Side-chain swaps in a minibinder against a Pseudoalteromonas enoyl reductase domain protein

The target was an enoyl reductase (ER) domain-containing protein from Pseudoalteromonas.

Target sequence: MEKYFRQYGIFQFGGSTELCEQALPLTPPQSQQVLIQVISTSVNPIDIKTRSGLGYVAAAKLPDAFLPLGYDVLGKIVQTGDGVTRLQPGDTVIGMVGFAAHPGCYATHVYADADELIKVDEKADTSLSGLCLAGLTAWQALADFEPDNRPVYINAATGGVGHLLLQIARLRGFEVIPVSRRTEHELFETLKIQAMTPTDYLAQPRGGILIDLVGGALGEQMTRNLLPGSDLVTIPTVTKEQILAVAREQQVRGRGLLVEANQTQLTHLYQAFQSGQLKVVVSQQYELSDIQRAHEYLEQGTHCGKVIITA

Starting binder sequence: DLENAKYLLGELYKDFGDYPELAEAFEEAEKFLEENPDVTFDEARAEMKRVFDEYSGIDFYSVNGYN

A model of the two together, with the target as the first chain:
């Protein structure tokens, strides 16, 4: 009974100062689960939305109940449930865990379904936790398309999903055009990709594929600017229906995306990472006890890539 | 509670602040918070949802899987 683990989350919705720690007893994992000792996790915008009172998990939270946060893990398995055969104690794993109903990766330990995880090298780079939710989102945004000489326009291209999406699209052979107010951003120079501003994008009709990571008024304007026969994927769920309605008006094939755990896709992402073809850009790194500062940093909106949390 | 409700309104503003048809909804929500400093978070969230209900497709409780 002497073993405990620590989680970070909230008792009350609000600002980053609501983030706090609790200690819980370690118990054996269920039959199809593993217990992971966390090496690193990462911050995603959904964690901040949930903290603020938005989203499904926020809607279900009971007053005064603790709500842990975080969906990304890099860690080492310490115990397996009786039904787990592919993984064993001592394995190093990554995954998007419990999305989007059972967050808990902001912790020293997390329970995960074994089928959400893949095994990675023992000496894994701590940035690998940043590849999970954001990488799977980027992969799935392009999953329905093949390279066909149409440009792929990507807004919010320096963010967590965006920076991976640029690289994944290029690796798949797409012509990639970031749409960013900061066309001279170091990321674009490093990747040797030419960006345009939203003003330039909106100055004339555009044909191709739009991956909208921003939503809202900008996402709507960019969708309205697409030529008939173009394709749209709009990632933010809050404004999805408005933007899909605009796509229909424009004779644009539109869809949303709710990211799903997928071992095959995560394996492809990991292989690209290991070969050096896909890089996780780490904007800042914080220790788990500094999770409040990590949220404050992400909320400033000037980061490039991912914010990594080391346990 | 009031401070935390203001954070929620700020998050909504990030997504919808540039929609002209919602300007009155934001004004009404801000006025509600000014007039009800003792409001609980749950009461404020419910009132904001009521005020914004006219805009179809706003889903306070949807899942957001973003960067």
């Amino acid at each position: 009974m002497e073993k405990y683990f620590r989680q970070y989350g909230i008792f009350q919705f609000g600002g980053s100062t609501e983030l706090c720690e609790q200690a819980l007893p370690l118990t054996p994992p269920q039959s199809q689960q593993v217990l992971i000792q966390v090496i690193s996790t990462s911050v995603n915008p959904i964690d901040i939305k949930t903290r603020s009172g938005l989203g499904y998990v926020a809607a279900a939270k009971l007053p005064d109940a603790f709500l842990p946060l975080g969906y990304d893990v890099l860690g080492k398995i310490v115990q397996t449930g009786d039904g787990v055969t592919r993984l064993q104690p001592g394995d190093t794993v990554i995954g998007m865990v419990g999305f989007a109903a059972h967050p808990g990766c902001y912790a020293t330990h997390v329970y995960a379904d074994a089928d959400e995880l893949i095994k990675v090298d023992e000496k894994a780079d701590t940035s690998l936790s940043g590849l999970c939710l954001a990488g799977l989102t980027a992969w799935q945004a392009l999953a329905d398309f093949e390279p066909d000489n149409r440009p792929v326009y990507i807004n919010a291209a320096t963010g967590g999903v965006g920076h991976l999406l640029l690289q994944i699209a290029r690796l798949r052979g797409f012509e990639v055009i970031p749409v960013s107010r900061r066309t001279e951003h170091e990321l674009f120079e490093t990747l040797k990709i030419q960006a345009m501003t939203p003003t330039d994008y909106l100055a004339q009709p555009r044909g191709g594929i739009l991956i909208d990571l921003v939503g809202g008024a900008l996402g709507e304007q960019m969708t309205r600017n697409l030529l008939p026969g173009s394709d749209l994927v709009t990632i933010p769920t809050v404004t999805k229906e408005q933007i899909l309605a605009v796509a229909r008006e424009q004779q644009v094939r539109g869809r949303g995306l709710l990211v799903e755990a997928n071992q095959t896709q995560l394996t492809h992402l990991y292989q690209a990472f290991q070969s050096g073809q896909l890089k996780v850009v780490v904007s800042q790194q914080y220790e788990l006890s500094d999770i409040q500062r990590a949220h404050e940093y992400l909320e400033q909106g000037t980061h490039c890539g991912k914010v990594i949390i080391t346990a | 509670d009031l401070e935390n409700a203001k954070y929620l309104l700020g998050e909504l503003y990030k997504d919808f602040g540039d929609y002209p048809e919602l300007a009155e909804a934001f004004e009404e929500a801000e006025k509600f918070l000014e007039e009800n400093p003792d409001v609980t978070f749950d009461e404020a969230r419910a009132e904001m949802k009521r005020v914004f209900d006219e805009y179809s497709g706003i889903d306070f409780y949807s899942v957001n899987g973003y960067n």

All structures and binding effects below were predicted rather than measured, and experiments might show something different.

The first candidate was Asp15→Arg/Tyr61→Thr. In the starting binder, Asp15 on helix 1 formed a salt bridge with target Lys49, while Tyr61 in the C-terminal loop lay against target Ala59 and paired backbones with target Tyr56. Predicted binding was weaker, so the starting design remained the reference. The complex could not be modelled reliably, though arginine facing a lysine would plausibly turn attraction into repulsion.

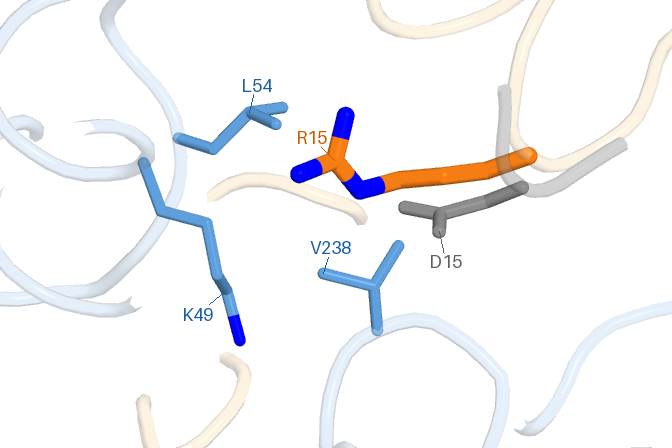
Asp15→Arg near target Lys49, Leu54 and Val238, with the old side chain gray, the new one orange and target residues blue. Each close-up shows one of several predicted models, with close polar atoms joined by dashes; the discussion ignores those that don't recur across predictions.

Val63→Tyr/Asn64→Val/Asn67→Ile altered the C-terminal loop. Val63 had nestled among target Tyr56, Phe99, Ala100 and Leu258, Asn64 had met target Val238, and Asn67 had only grazed the target. The swaps were predicted to be deleterious, and no dependable binding mode emerged. Tyrosine may have been too bulky for the valine's site.

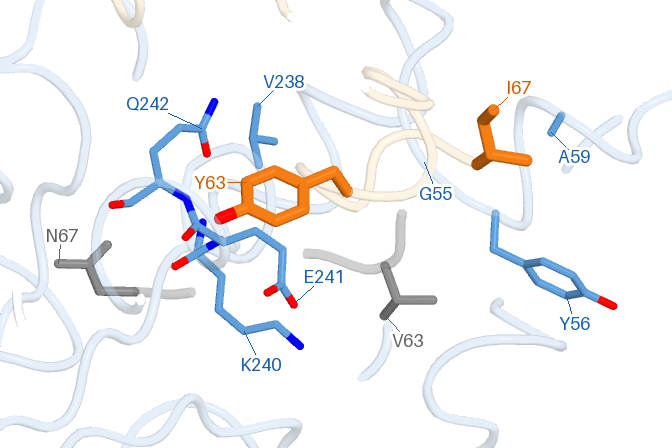
Val63→Tyr/Asn67→Ile, overlaid on the reference pose, with target Tyr56, Ala59 and Val238.

In Glu11→Met/Phe16→Tyr/Tyr66→Met, the outgoing Glu11 on helix 1 had formed a salt bridge with target Lys49 but sat near the like charge of target Glu299. Phe16 had touched target Val238 and Thr239, and Tyr66 target Ile235. Predicted affinity increased, and this became the reference. Met11 brushed target Ile48 and Ser52, Tyr16 added target Gly216, and Met66 added target Thr137. Binder Lys14 gained a hydrogen bond to the backbone of target Glu299, although Asp15 lost its salt bridge. Relief of charge repulsion may have contributed.

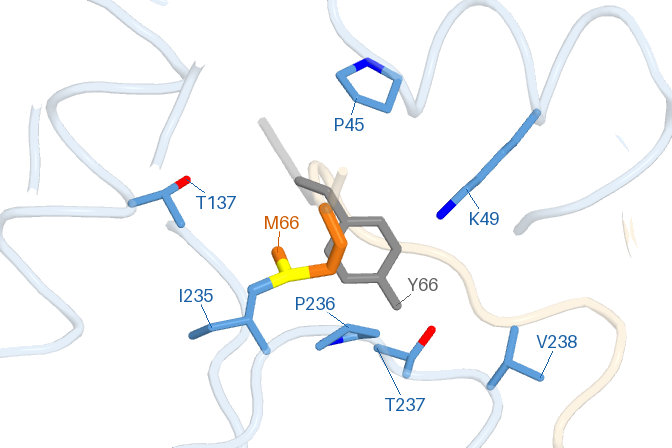
Tyr66→Met with target Pro45, Thr137 and Ile235.

Tyr19→Met changed the loop after helix 1, where the tyrosine had covered target Gly216, Ala217, Thr239 and Gln242 and hydrogen-bonded to target Glu220. This single swap was predicted to strengthen binding and was kept. Methionine gave up the hydrogen bond and the Gln242 contact but held the rest, suggesting that a flexible nonpolar chain fitted this patch better than a rigid ring.

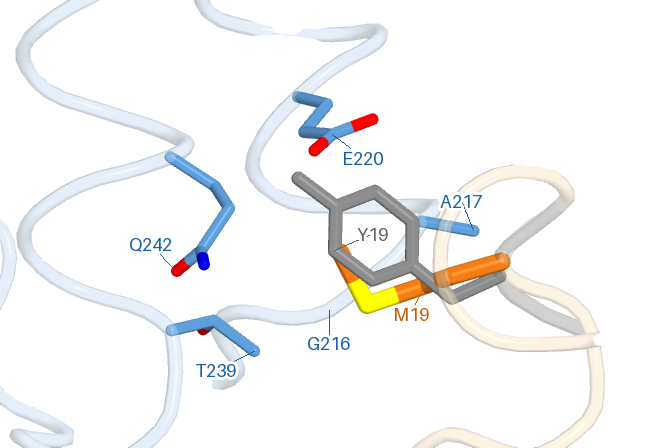
Tyr19→Met with target Gly216, Ala217, Glu220 and Thr239.

Asp18→Gly/Met66→Phe replaced a loop aspartate that skimmed target Ala217 and a methionine now resting on target Pro45 and Ile46. Predicted binding was much weaker, and the pair was dropped. The binder's placement was uncertain, so contacts offered no explanation, though glycine may have loosened its loop.

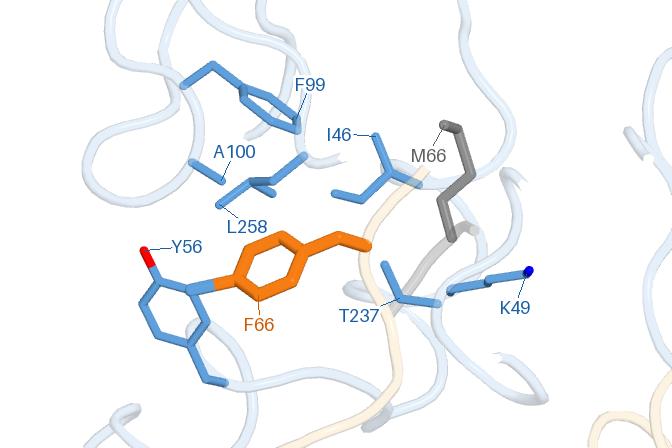
Met66→Phe with target Ile46, Tyr56 and Phe99.

Met19→Thr/Asn67→His exchanged the methionine on the target's Gly216 patch and the terminal asparagine, then against target Ile235. It was predicted to diminish binding. Both new residues made only glancing contacts, and threonine was probably too short to cover the surface that methionine had reached.

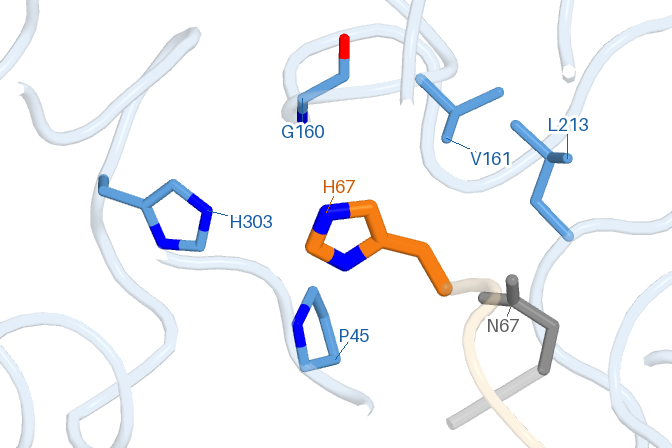
Asn67→His with target Pro45, Val161 and Leu213, the old binder overlaid on the new pose.

Phe60→Leu/Met66→Tyr involved two C-terminal loop residues, Phe60 against target Leu54 and Met66 against target Pro45 and Ile46. The pair was predicted to be beneficial and became the reference. Leu60 kept the Leu54 contact and a backbone hydrogen bond with target Gly55, while the restored Tyr66 met target Pro45, Val161 and Ile235. Leucine apparently sufficed at 60, and the ring at 66 may have filled its nonpolar surroundings more fully.

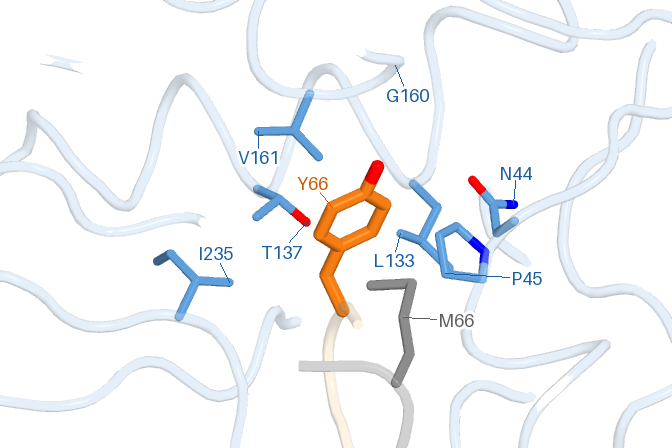
Met66→Tyr with target Pro45, Val161 and Ile235, the old binder overlaid on the new pose.

Before Met11→Asn/Val63→Ser, Met11 leaned on target Ser52, and Val63 touched target Tyr56 while its backbone bonded to target Thr237. Predicted affinity decreased. Both polar replacements hardly engaged the target, and the lost packing probably outweighed a new hydrogen bond from binder Tyr66 to target Thr137.

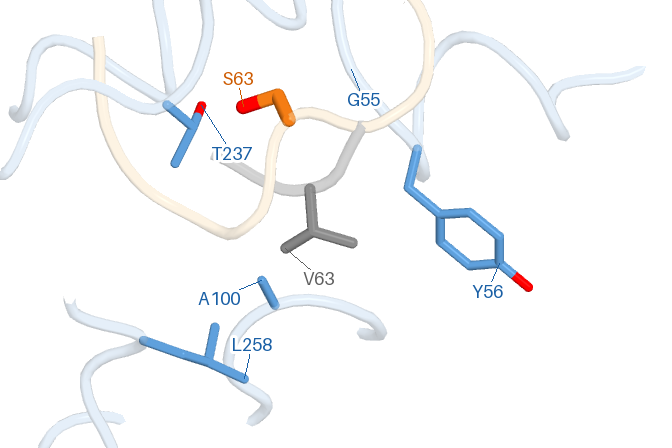
Val63→Ser with target Gly55, Tyr56 and Thr237.

Glu21→Asn/Arg45→Phe/Tyr66→Ile spanned three regions. Glu21 on helix 2 had been close to target Glu220, and Tyr66 beside target Pro45, Val161 and Ile235. Arg45 on helix 3 had lain against target Phe13 and hydrogen-bonded to the target backbone at Gly53 and Ala58. The set was predicted to weaken binding greatly and gave no trustworthy pose. Phenylalanine cannot supply arginine's hydrogen bonds, which was one possible cause.

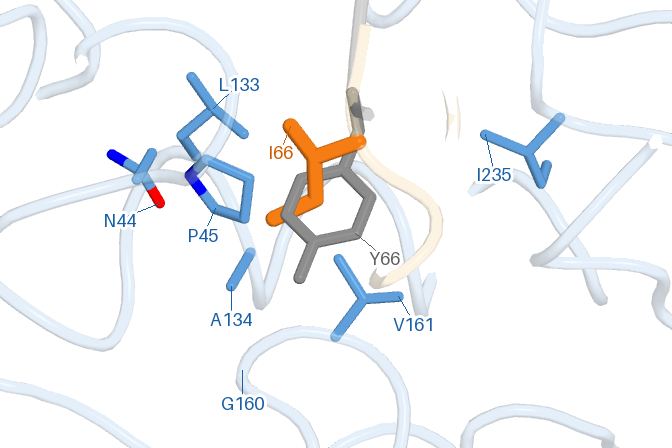
Tyr66→Ile with target Pro45, Val161 and Ile235.

Arg45→Val/Ile58→Phe replaced the same arginine along with a loop isoleucine that touched target Val238. Predicted affinity decreased sharply. Phe58 reached target Val238 and Thr239, but Val45 made no lasting contact, and the salt bridge from Asp15 to target Lys49, present again in the reference, disappeared. The result again suggested that Arg45 anchored helix 3, without isolating it.

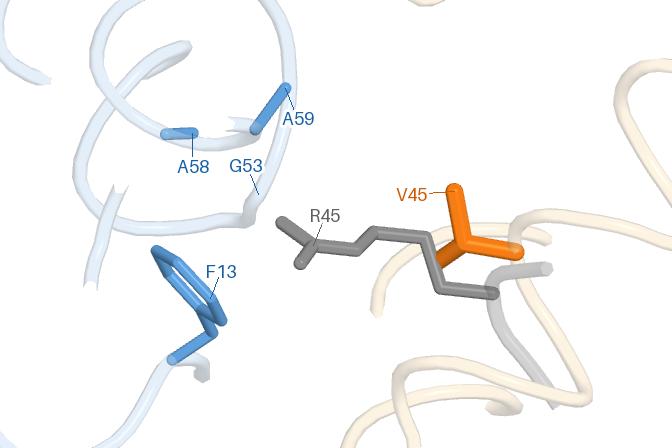
Arg45→Val with target Phe13, Gly53 and Ala58.

In Asp42→Arg/Asn64→Gln, Asp42 on helix 3 had just reached target Pro63, and Asn64 had hydrogen-bonded to target Thr237. The candidate was predicted to be strongly deleterious. Arg42 settled against Pro63 and Gln64 against target Tyr56 and Thr237, while binder Val63 traded Tyr56 for target Val238. These shifts did not readily explain so large a loss.

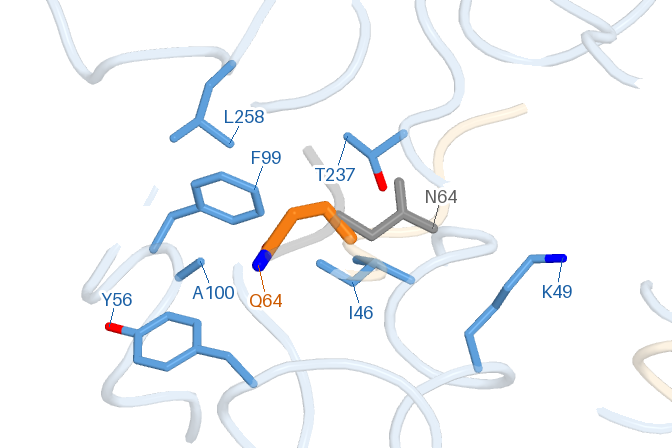
Asn64→Gln with target Tyr56, Phe99 and Thr237.

Leu12→Asn/Tyr66→Asn changed a helix 1 leucine on target Leu54 and the tyrosine on target Pro45, Val161 and Ile235. Predicted binding was far weaker, and the binder could not be placed with confidence. Small polar amides were probably poor substitutes at two largely hydrophobic sites.

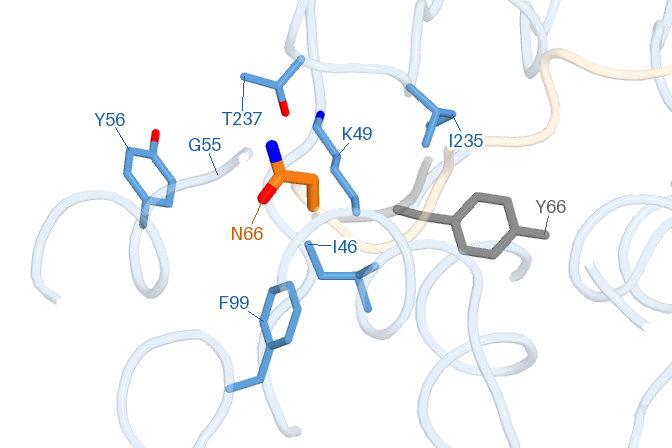
Tyr66→Asn with target Ile46, Phe99 and Ile235.

Leu8→Phe/Asn64→Val replaced a helix 1 leucine touching target Ser52 and Leu54 and the asparagine bonded to target Thr237. It was predicted to boost binding and became the reference. Phe8 added target Gly53, and Val64 fitted against target Phe99, Thr237 and Leu258, bonding to Thr237 through its backbone. Binder Val63 also paired backbones with target Tyr56. Greater nonpolar burial was a likely reason, and the result showed that Val64, earlier part of a rejected set, could be accommodated.

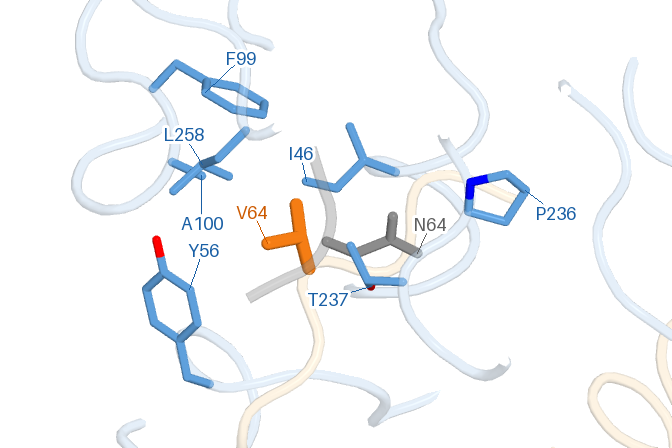
Asn64→Val with target Phe99, Thr237 and Leu258.

Ahead of Ile58→Leu/Asn67→Met, Ile58 contacted target Val238 and Gln242, while Asn67 touched target Pro236 and hydrogen-bonded to the backbone of target Val214. The swaps were predicted to diminish binding markedly. Leu58 retained only Val238, and Met67 moved to target Ile235. Binder Asp15 lost its salt bridge and Val63 its backbone pairing, so the changes may have unsettled the wider interface.

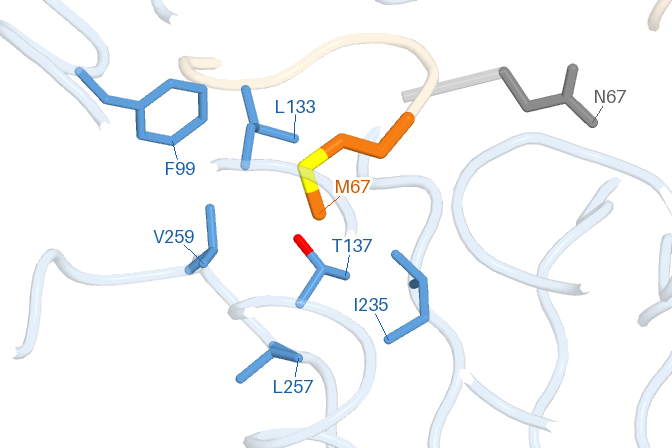
Asn67→Met with target Phe99, Ile235 and Val259, the old binder overlaid on the new pose.

Tyr16→Glu/Met19→Lys altered neighbours that together covered target Gly216, Ala217, Val238, Thr239 and Gln242. Predicted affinity decreased steeply, and no reliable complex was obtained. Burying charges against this uncharged patch would presumably be costly, since they must shed their water.

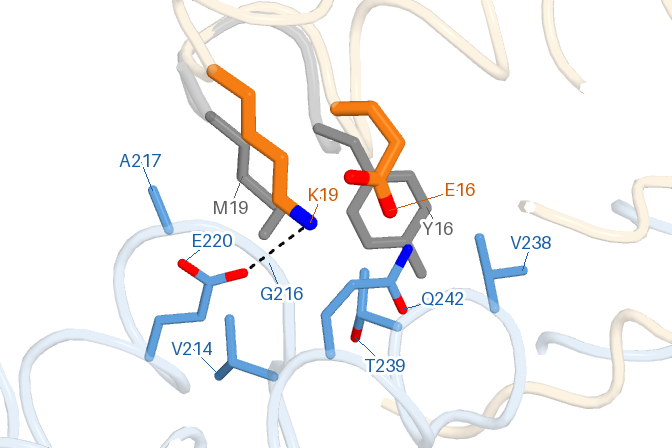
Tyr16→Glu/Met19→Lys with target Gly216, Glu220, Val238 and Thr239.

In Met11→Leu/Leu60→Ile, Met11 had rested on target Lys49 and Leu60 on target Leu54. The pair was predicted to be highly deleterious. Ile60 preserved its predecessor's contacts, but Leu11 only skimmed target Ser52 and Leu54, and binder Tyr66 lost target Phe99 and a hydrogen bond to target Val259. Methionine's reach may have mattered, though the size of the effect was hard to explain.

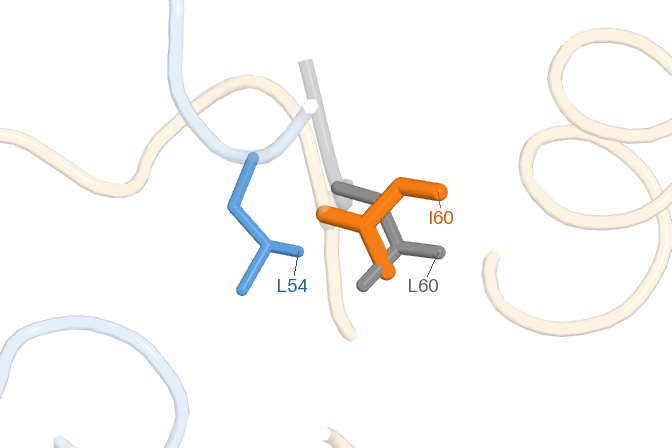
Leu60→Ile with target Leu54.

Tyr7→His/Glu21→His/Ile58→Gln included a helix 1 tyrosine that lay over target Gly14, Gly15 and Ser52 and hydrogen-bonded to target Arg51 and Glu299. Glu21 was still near target Glu220, and Ile58 on target Val238 and Gln242. Predicted binding was much weaker. His21 hydrogen-bonded to Gln242 and Gln58 to the target backbone, but His7 bonded to Ser52 in place of Glu299, and binder Phe8, Tyr16 and Leu60 lost interactions. The new polar bonds apparently did not repay the disturbed fit.

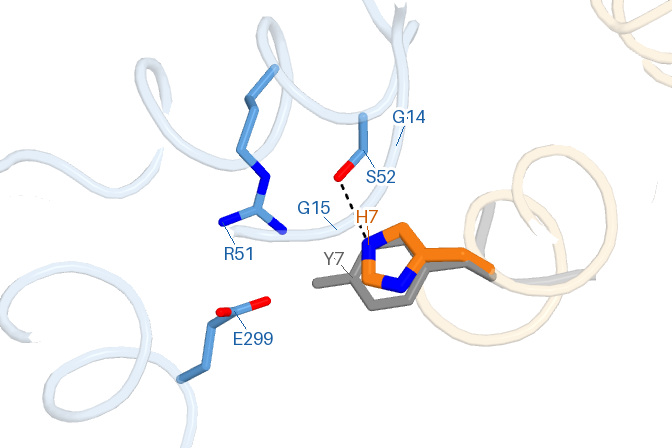
Tyr7→His with target Gly14, Gly15, Arg51, Ser52 and Glu299.

The best design carried Leu8→Phe/Glu11→Met/Phe16→Tyr/Tyr19→Met/Phe60→Leu/Asn64→Val, and its predicted binding was far stronger than that of the start.

Final binder sequence: DLENAKYFLGMLYKDYGDMPELAEAFEEAEKFLEENPDVTFDEARAEMKRVFDEYSGIDLYSVVGYN

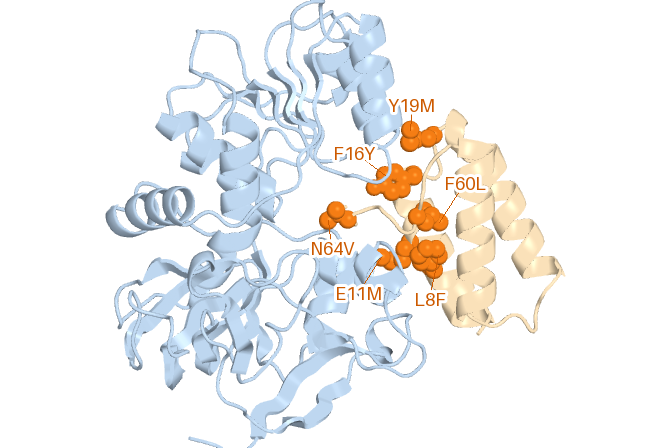
The final complex, with the target pale blue, the binder pale orange and side chains that differ from the start as orange spheres.

Overall, the predictions favored nonpolar cover of the target's Lys49 to Leu54 stretch by binder Phe8, Met11, Leu12 and Leu60, and of its Gly216 and Val238 region by the uncharged Tyr16, Met19 and Ile58. In the C-terminal loop they favored compact valines at 63 and 64, tyrosine at 66 and backbone pairing with target Gly55 and Tyr56. The preferred binder also retained hydrogen bonds from Asn4, Tyr7, Arg45 and Asn67, and an acidic Asp15 opposite target Lys49.

The predictions disfavored candidates with short polar residues at binder positions 11, 12, 19, 63 or 66, charges at 16 and 19, arginine at 15, a ring at 63, or any tested replacement of Arg45 or Ile58. Even conservative swaps could accompany large predicted losses. Only Tyr19→Met was tested alone, so the other preferences remained inferences from combined swaps and modelled contacts.